The target is a bacterial protein containing a DUF4087 domain. The site considered here combines strands, loops and a short stretch of helix, and it presents both polar and hydrophobic side chains.

Target sequence: MATSRPTAPQPPVQPQSPPQPIAQTSTSFETRCGWFSNPTPGNISLYDADREWIIGVQGGHQVATDWDWPNFAPDQWVVTNVGSYGYGCACMDVRTNPATGTINDIRNVRAQAIAICQQDPALNRWANLFP

The starting design is a minibinder of 90 residues: MSKELELKQIEFEILVPDNPEILKEILEAVKEKYGVEPKALPLPSGRAIIRVRLPASEEEAEKRFEAVNKVLRKHGYELKSSLGSFEKLR

Predicted starting complex, target first:
Amino acid sequence: MATSRPTAPQPPVQPQSPPQPIAQTSTSFETRCGWFSNPTPGNISLYDADREWIIGVQGGHQVATDWDWPNFAPDQWVVTNVGSYGYGCACMDVRTNPATGTINDIRNVRAQAIAICQQDPALNRWANLFP
Amino acid sequence: MSKELELKQIEFEILVPDNPEILKEILEAVKEKYGVEPKALPLPSGRAIIRVRLPASEEEAEKRFEAVNKVLRKHGYELKSSLGSFEKLR
């Protein structure tokens, strides 16, 4: 049973941005792939070729809409903490806010073999985090 | 049947402030208390991960953070959860 709901963030559904909607024109969905990292509760990031993209920070930003976690097979997830926290390699369709380095919406998440991220030279800058 | 340390090698991670003095003290405290070599891994967000592999049971996870929390409190922080969130003390 993939736990597609347990990370359901219950953030305020109310728009929290007072004057600006989401980032102008950069809000279309785009596919990003890289290291999906969840080292502790509520702290979730995607590290791709460009940067760390924040999906959630405990006490801070959280993706407001429901989204499903990548369905990692056991050999696609590296446990780095009690409670099965860790990292894996994933692709997802996202809307970002580049000014803040955040992901605001997620859909179509897909787990990948660890080796795909390990062997991607564009991800070499993250090798110490995801050995 | 239990081995002497019978415990698996469990990795754990704690998020802490990315402050060189705090990181040095945490690494020393973990090495002293648990006899292992932890790693400090700075993140772009001004936090750092302390990554440790210890022979441990899941039941002892909470006690594992005592040495880290002692350092954090000395520097005006405390862990907010047994899994390595922190906040500044008021």

All structures and changes in binding described here are computed by a structure prediction model rather than measured. Each trial introduces mutations into the parent sequence, meaning the best design so far.

In trial 1, Phe12Ile + Arg51Asn is likely a setback. The mutations remove an aromatic ring from the binder's first strand and a positive charge from its third. Neither design can be placed reliably on the target, so contacts cannot explain the difference, and the parent sequence stands.

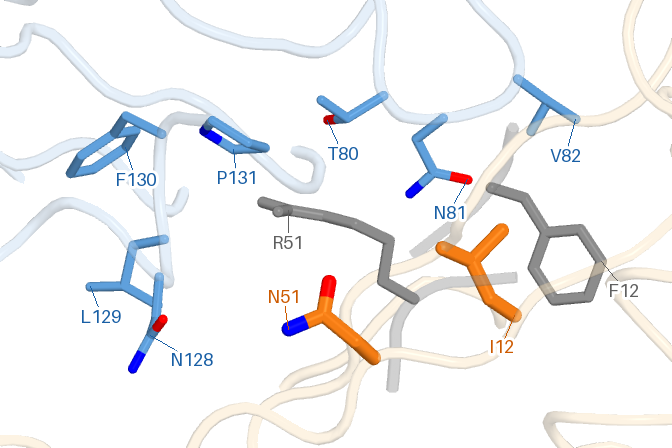
Phe12Ile + Arg51Asn near target Thr80, Val82 and Leu129, with old side chains in gray, new ones in orange and target residues in blue. Here and below, any dashes link polar atoms that lie close in one sampled model; the text goes by what most predictions agree on, which may be fewer bonds.

Once Leu43Gly + Pro44Ala is introduced in trial 2, the predicted interaction weakens. Both mutations should make the second strand and the loop after it more flexible, but the binding mode remains uncertain and the cause is unknown. Neither is kept.

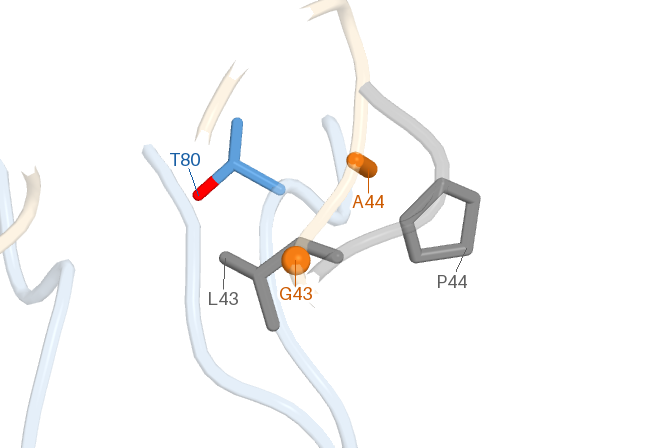
Leu43Gly + Pro44Ala with target Thr80, the old binder laid onto the new pose.

In trial 3, Glu13Met + Ser45Gly produces looser predicted binding than the parent sequence. The first strand loses a carboxylate and a loop loses a hydroxyl. There is again no dependable complex to interpret, and the starting design remains the parent.

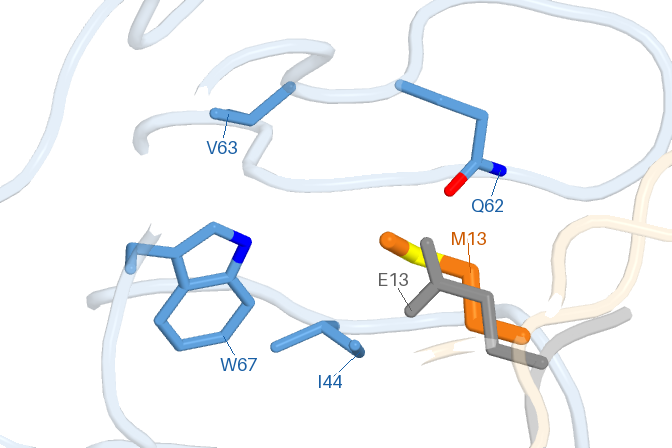
Glu13Met with target Ile44, Gln62, Val63 and Trp67, the old binder laid onto the new pose.

Trial 4 makes the change Lys80Gly + Leu83Gly, and the computed verdict is stabilizing for binding. The binder now takes a defined position on the target. Both mutations lie in one loop, where Gly83 forms a backbone hydrogen bond to target Gln58 and Gly80 has no consistent partner. Glycine removes bulk and allows unusual backbone angles, which may let the loop settle against the target. The contributions cannot be separated, and both mutations enter the parent sequence.

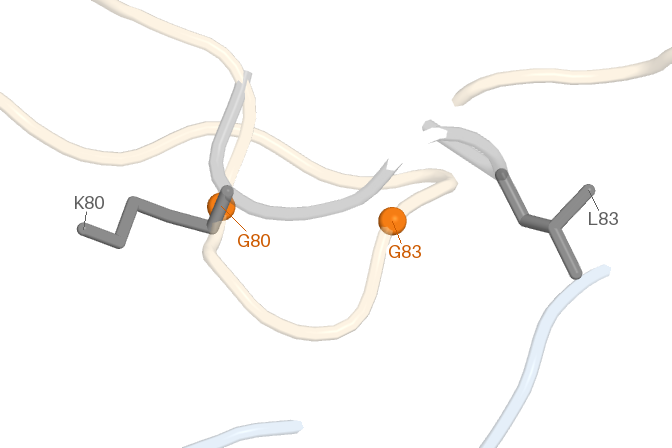
Lys80Gly + Leu83Gly, the old binder laid onto the new pose, with no target residue near enough to draw.

In trial 5, Phe65Trp + Phe86Tyr is likely a large improvement. Neither position 65, in the third helix, nor position 86, in the fifth strand, makes a lasting contact with the target before or after mutation. The gains appear elsewhere, as binder Phe12 comes to rest against target Val82 and binder Pro44 against target Tyr47. The larger aromatic side chains may adjust the binder's own fold and so the way it presents its surface. Both are carried forward.

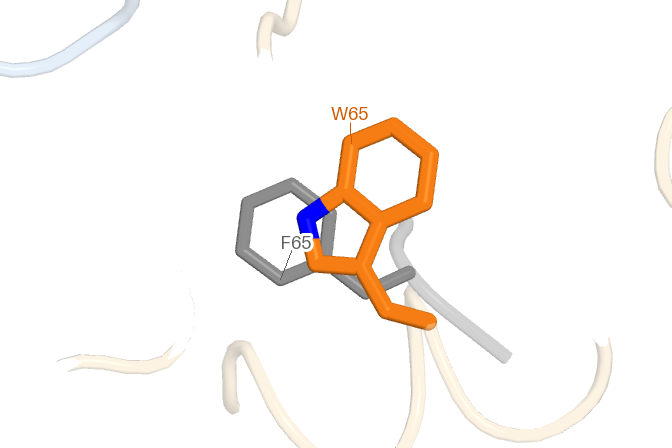
Phe65Trp, with no target residue close enough to appear.

Once Glu13Met + Leu43His is introduced in trial 6, the modelled interaction weakens sharply. In the parent, Glu13 lies against target Thr80 and Asn81, hydrogen bonding to the former and, through the backbone, to the latter. Binder Leu43 makes a hydrophobic contact with target Leu129. Methionine cannot reproduce the hydrogen bonding of a carboxylate, and histidine is more polar than leucine. Either could explain why the variant has no reliable placement, and it is discarded.

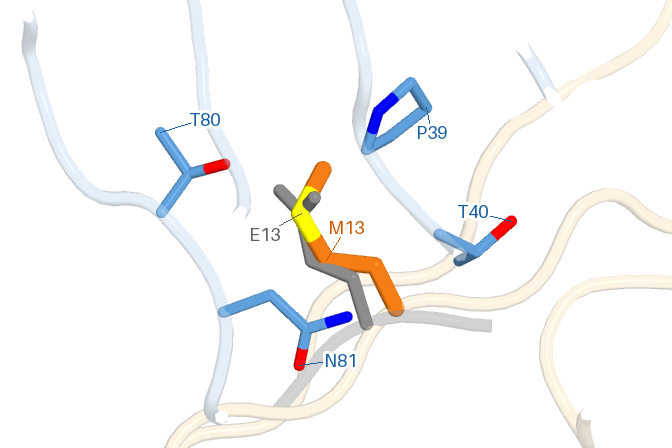
Glu13Met laid onto the parent's pose, with target Pro39, Thr40, Thr80 and Asn81.

In trial 7, Ser45Arg + Arg51His produces much looser predicted binding than the parent sequence. Binder Ser45 sits in a loop and hydrogen bonds to target Glu52 through both side chain and backbone, while binder Arg51 only grazes target Thr80 and Leu129. Arginine might seem a good partner for glutamate, but it may be too long for a place that suits serine. The variant's binding mode is unresolved, so neither mutation can be singled out, and both are dropped.

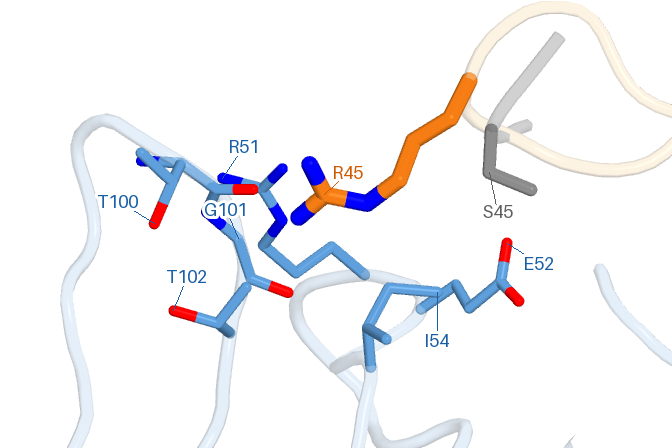
Ser45Arg laid onto the parent's pose, with target Arg51, Glu52 and Ile54.

For trial 8 the change is Glu11Leu + Leu41Thr, and the prediction is strongly destabilizing for binding. In the parent, Glu11 on the first strand shares a main-chain hydrogen bond with target Val82, and Leu41 on the second brushes target Asn128 and Leu129. The variant no longer docks convincingly and is set aside. Leucine could in principle make the same main-chain bond, so these contacts do not readily explain the loss.

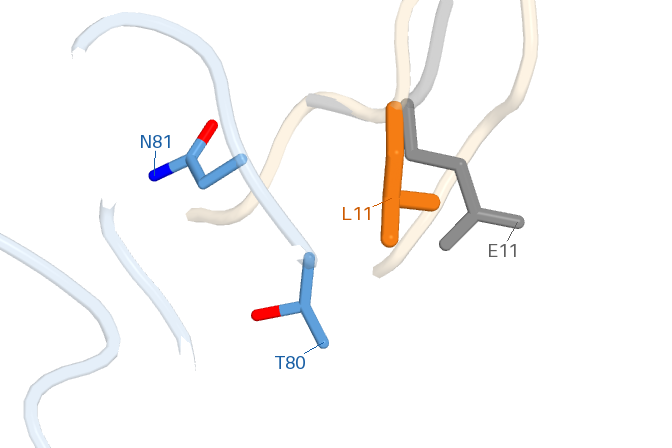
Glu11Leu laid onto the parent's pose, with target Thr80 and Asn81.

In trial 9, Glu13Ile + Leu43Lys is likely a major setback. Ile13 still touches target Thr80 and keeps the backbone bond to Asn81, but it loses the hydrogen bond to Thr80 and the packing against Asn81. Lys43 leaves target Leu129 for a hydrogen bond to Tyr47 and a salt bridge with Glu52, and binder Ser82 gains contact with target Pro41.

Meanwhile, binder Arg47 loses its own salt bridge with target Glu52, which suggests that the lysine competes for that carboxylate. The bond from binder Glu11 to target Val82 also disappears, as does the contact of binder Pro44 with target Tyr47. New interactions must be weighed against those lost, and here the parent is retained.

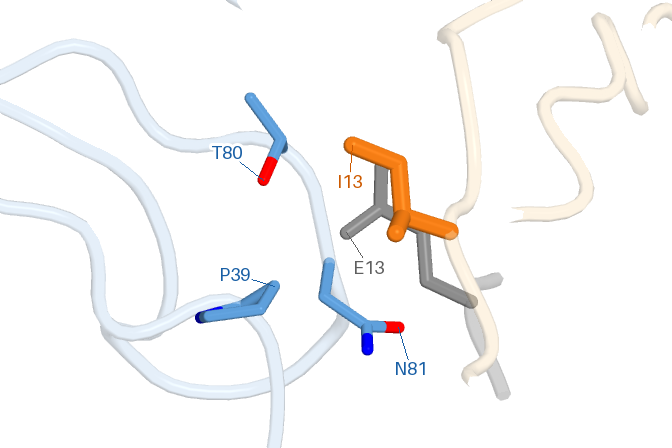
Glu13Ile with target Pro39, Thr80 and Asn81.

With Arg47His + Ser82Tyr introduced in trial 10, the predicted interaction weakens greatly. Arg47, on the binder's third strand, provides a hydrogen bond to target Asn43 as well as the salt bridge with Glu52. Histidine, shorter and mostly uncharged, is unlikely to do both. Tyrosine may also crowd the loop where binder Ser82 meets target Gln58. No trustworthy complex emerges, and the parent is unchanged.

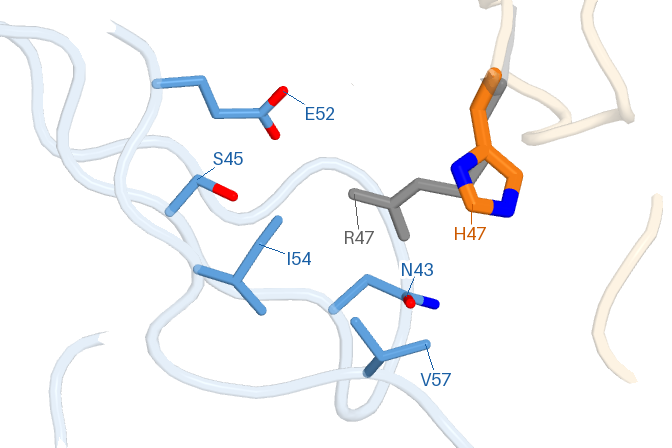
Arg47His laid onto the parent's pose, with target Asn43, Glu52, Ile54 and Val57.

In trial 11, Phe12His + Leu43Thr produces much tighter predicted binding than the parent sequence. His12 keeps a flat ring against target Val82, though a smaller and more polar one. Thr43 exchanges leucine's packing against target Leu129 for glancing contact with Tyr47, Glu52 and Leu129. Binder Arg51 now hydrogen bonds to the backbone of target Leu129.

There are losses too: binder Glu11 gives up its main-chain bond to target Val82, binder Pro44 its contact with target Tyr47, and binder Ser45 its side-chain bond to target Glu52. The smaller side chains may let the strands seat more favorably, although the contacts alone do not account for so large a gain. Both mutations join the parent sequence.

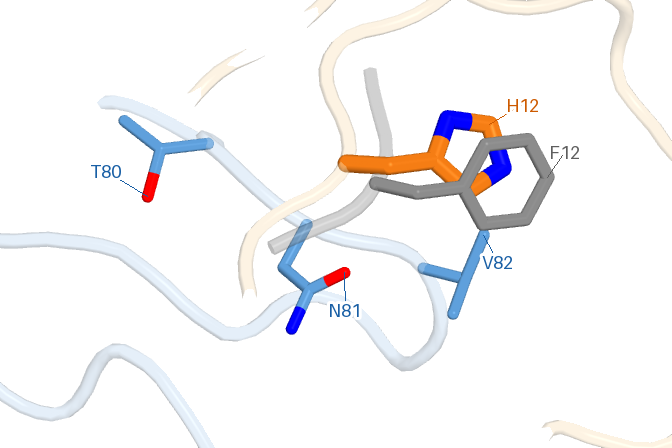
Phe12His with target Thr80, Asn81 and Val82.

Trial 12 makes the change Ser45Tyr + Ser85Tyr, which is computed to be strongly destabilizing for binding. Both serines lie in binder loops, with Ser45 making a backbone hydrogen bond to target Glu52 and Ser85 lightly touching target Asn43 and Gln58. Bulky rings may hold these loops away from the surface. The variant cannot be positioned with confidence and is not kept.

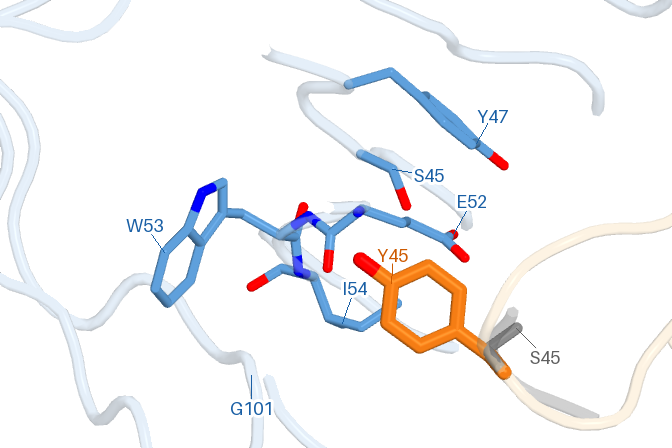
Ser45Tyr laid onto the parent's pose, with target Tyr47, Glu52, Trp53 and Ile54.

In trial 13, Glu11Trp + Pro44Tyr is likely a large setback. In the parent, Glu11 rests on target Thr80, and Pro44 fits against target Glu52 and Trp126. In the variant the binder shifts, leaving Trp11 just within reach of target Gln62 and Tyr44 of target Ser84. The hydrogen bonds from binder Ser45 to target Glu52 and from binder Ser82 to target Gln58 are lost. The original arrangement apparently cannot accommodate this pair of large rings, and the parent stands.

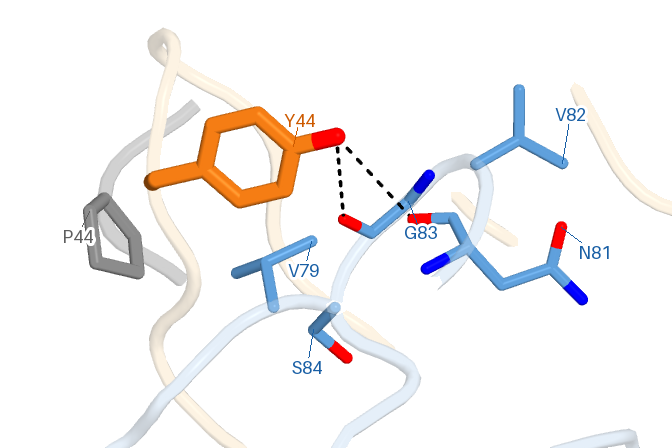
Pro44Tyr with target Val79, Asn81, Val82 and Ser84, the old binder laid onto the new pose.

Once Glu11Ile + Arg51Tyr is introduced in trial 14, the modelled interaction becomes far weaker. Isoleucine puts a branched, nonpolar group where glutamate meets target Thr80, and tyrosine is unlikely to reproduce arginine's flexible reach to the backbone of target Leu129. Losing that hydrogen bond is a plausible cause, but the variant's placement is too uncertain to tell. Both mutations are discarded.

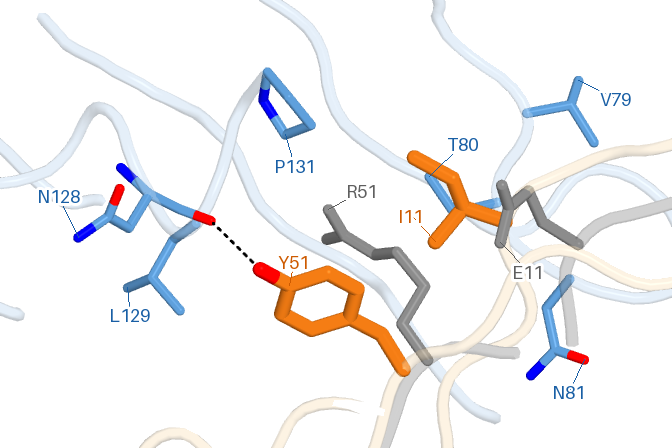
Glu11Ile + Arg51Tyr with target Thr80, Asn81, Asn128 and Leu129.

In trial 15, Glu11Tyr + Ser82Pro gives far looser predicted binding than the parent sequence. Tyr11 preserves the contact with target Thr80, whereas Pro82 trades serine's hydrogen bond to target Gln58 for packing against target Pro41. Proline lacks a hydroxyl and restricts the backbone, which may suit this glycine-containing loop poorly. The lost charge at position 11 could also contribute, and neither mutation is retained.

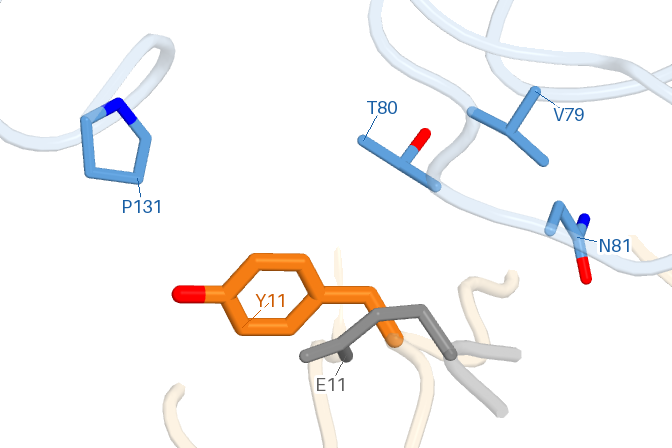
Glu11Tyr with target Val79, Thr80, Asn81 and Pro131.

For trial 16 the change is Glu13Tyr + Pro42Met, and the computed verdict is strongly destabilizing for binding. Tyrosine replaces the carboxylate that hydrogen bonds to target Thr80. Pro42, on the binder's second strand, only skims target Leu129 but may help set the local backbone shape. The variant has no well-defined binding mode and is rejected. Every variant that replaces Glu13 fares worse, although each also carries another mutation.

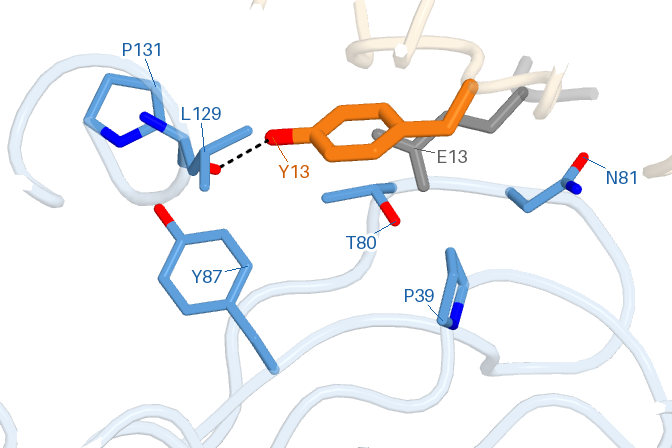
Glu13Tyr with target Pro39, Thr80, Asn81 and Tyr87.

The best design overall is that of trial 11, which carries Phe12His + Leu43Thr + Phe65Trp + Lys80Gly + Leu83Gly + Phe86Tyr. It is predicted to bind far better than the starting design, and its interface is modelled with confidence.

Final sequence: MSKELELKQIEHEILVPDNPEILKEILEAVKEKYGVEPKALPTPSGRAIIRVRLPASEEEAEKRWEAVNKVLRKHGYELGSSGGSYEKLR

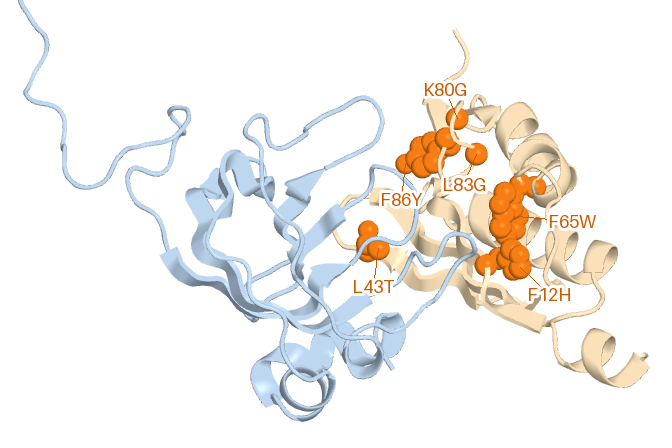
The final complex, with the target in pale blue, the binder in pale orange and side chains that differ from the start as orange spheres.

Against this target, the predictions favor a binder whose first strand lies along the target loop from Thr80 to Val82, with glutamate at position 11, a compact ring such as histidine at 12 and a hydrogen-bonding glutamate at 13. On the third strand, they favor arginines at 47 and 51, which reach target Asn43 and the backbone of target Leu129. Nonpolar binder residues fill in around these bonds: Leu15 against target Asn43, Leu41 against target Leu129, Pro44 against target Glu52 and Trp126, and Ile49 against target Pro39.

In the binder's contacting loops, small residues are favored, with Ser45 bonding to target Glu52, Ser82 to target Gln58 and Gly84 to target Thr40. Glycines at 80 and 83, Trp65 with Tyr86, and Thr43 with His12 are each supported as pairs. The predictions argue against bulky residues in these loops, proline at 82, lysine or histidine at 43, hydrophobic or aromatic replacements for the glutamates at 11 and 13, and the loss of either interface arginine, with the caution that none of these mutations is tested alone.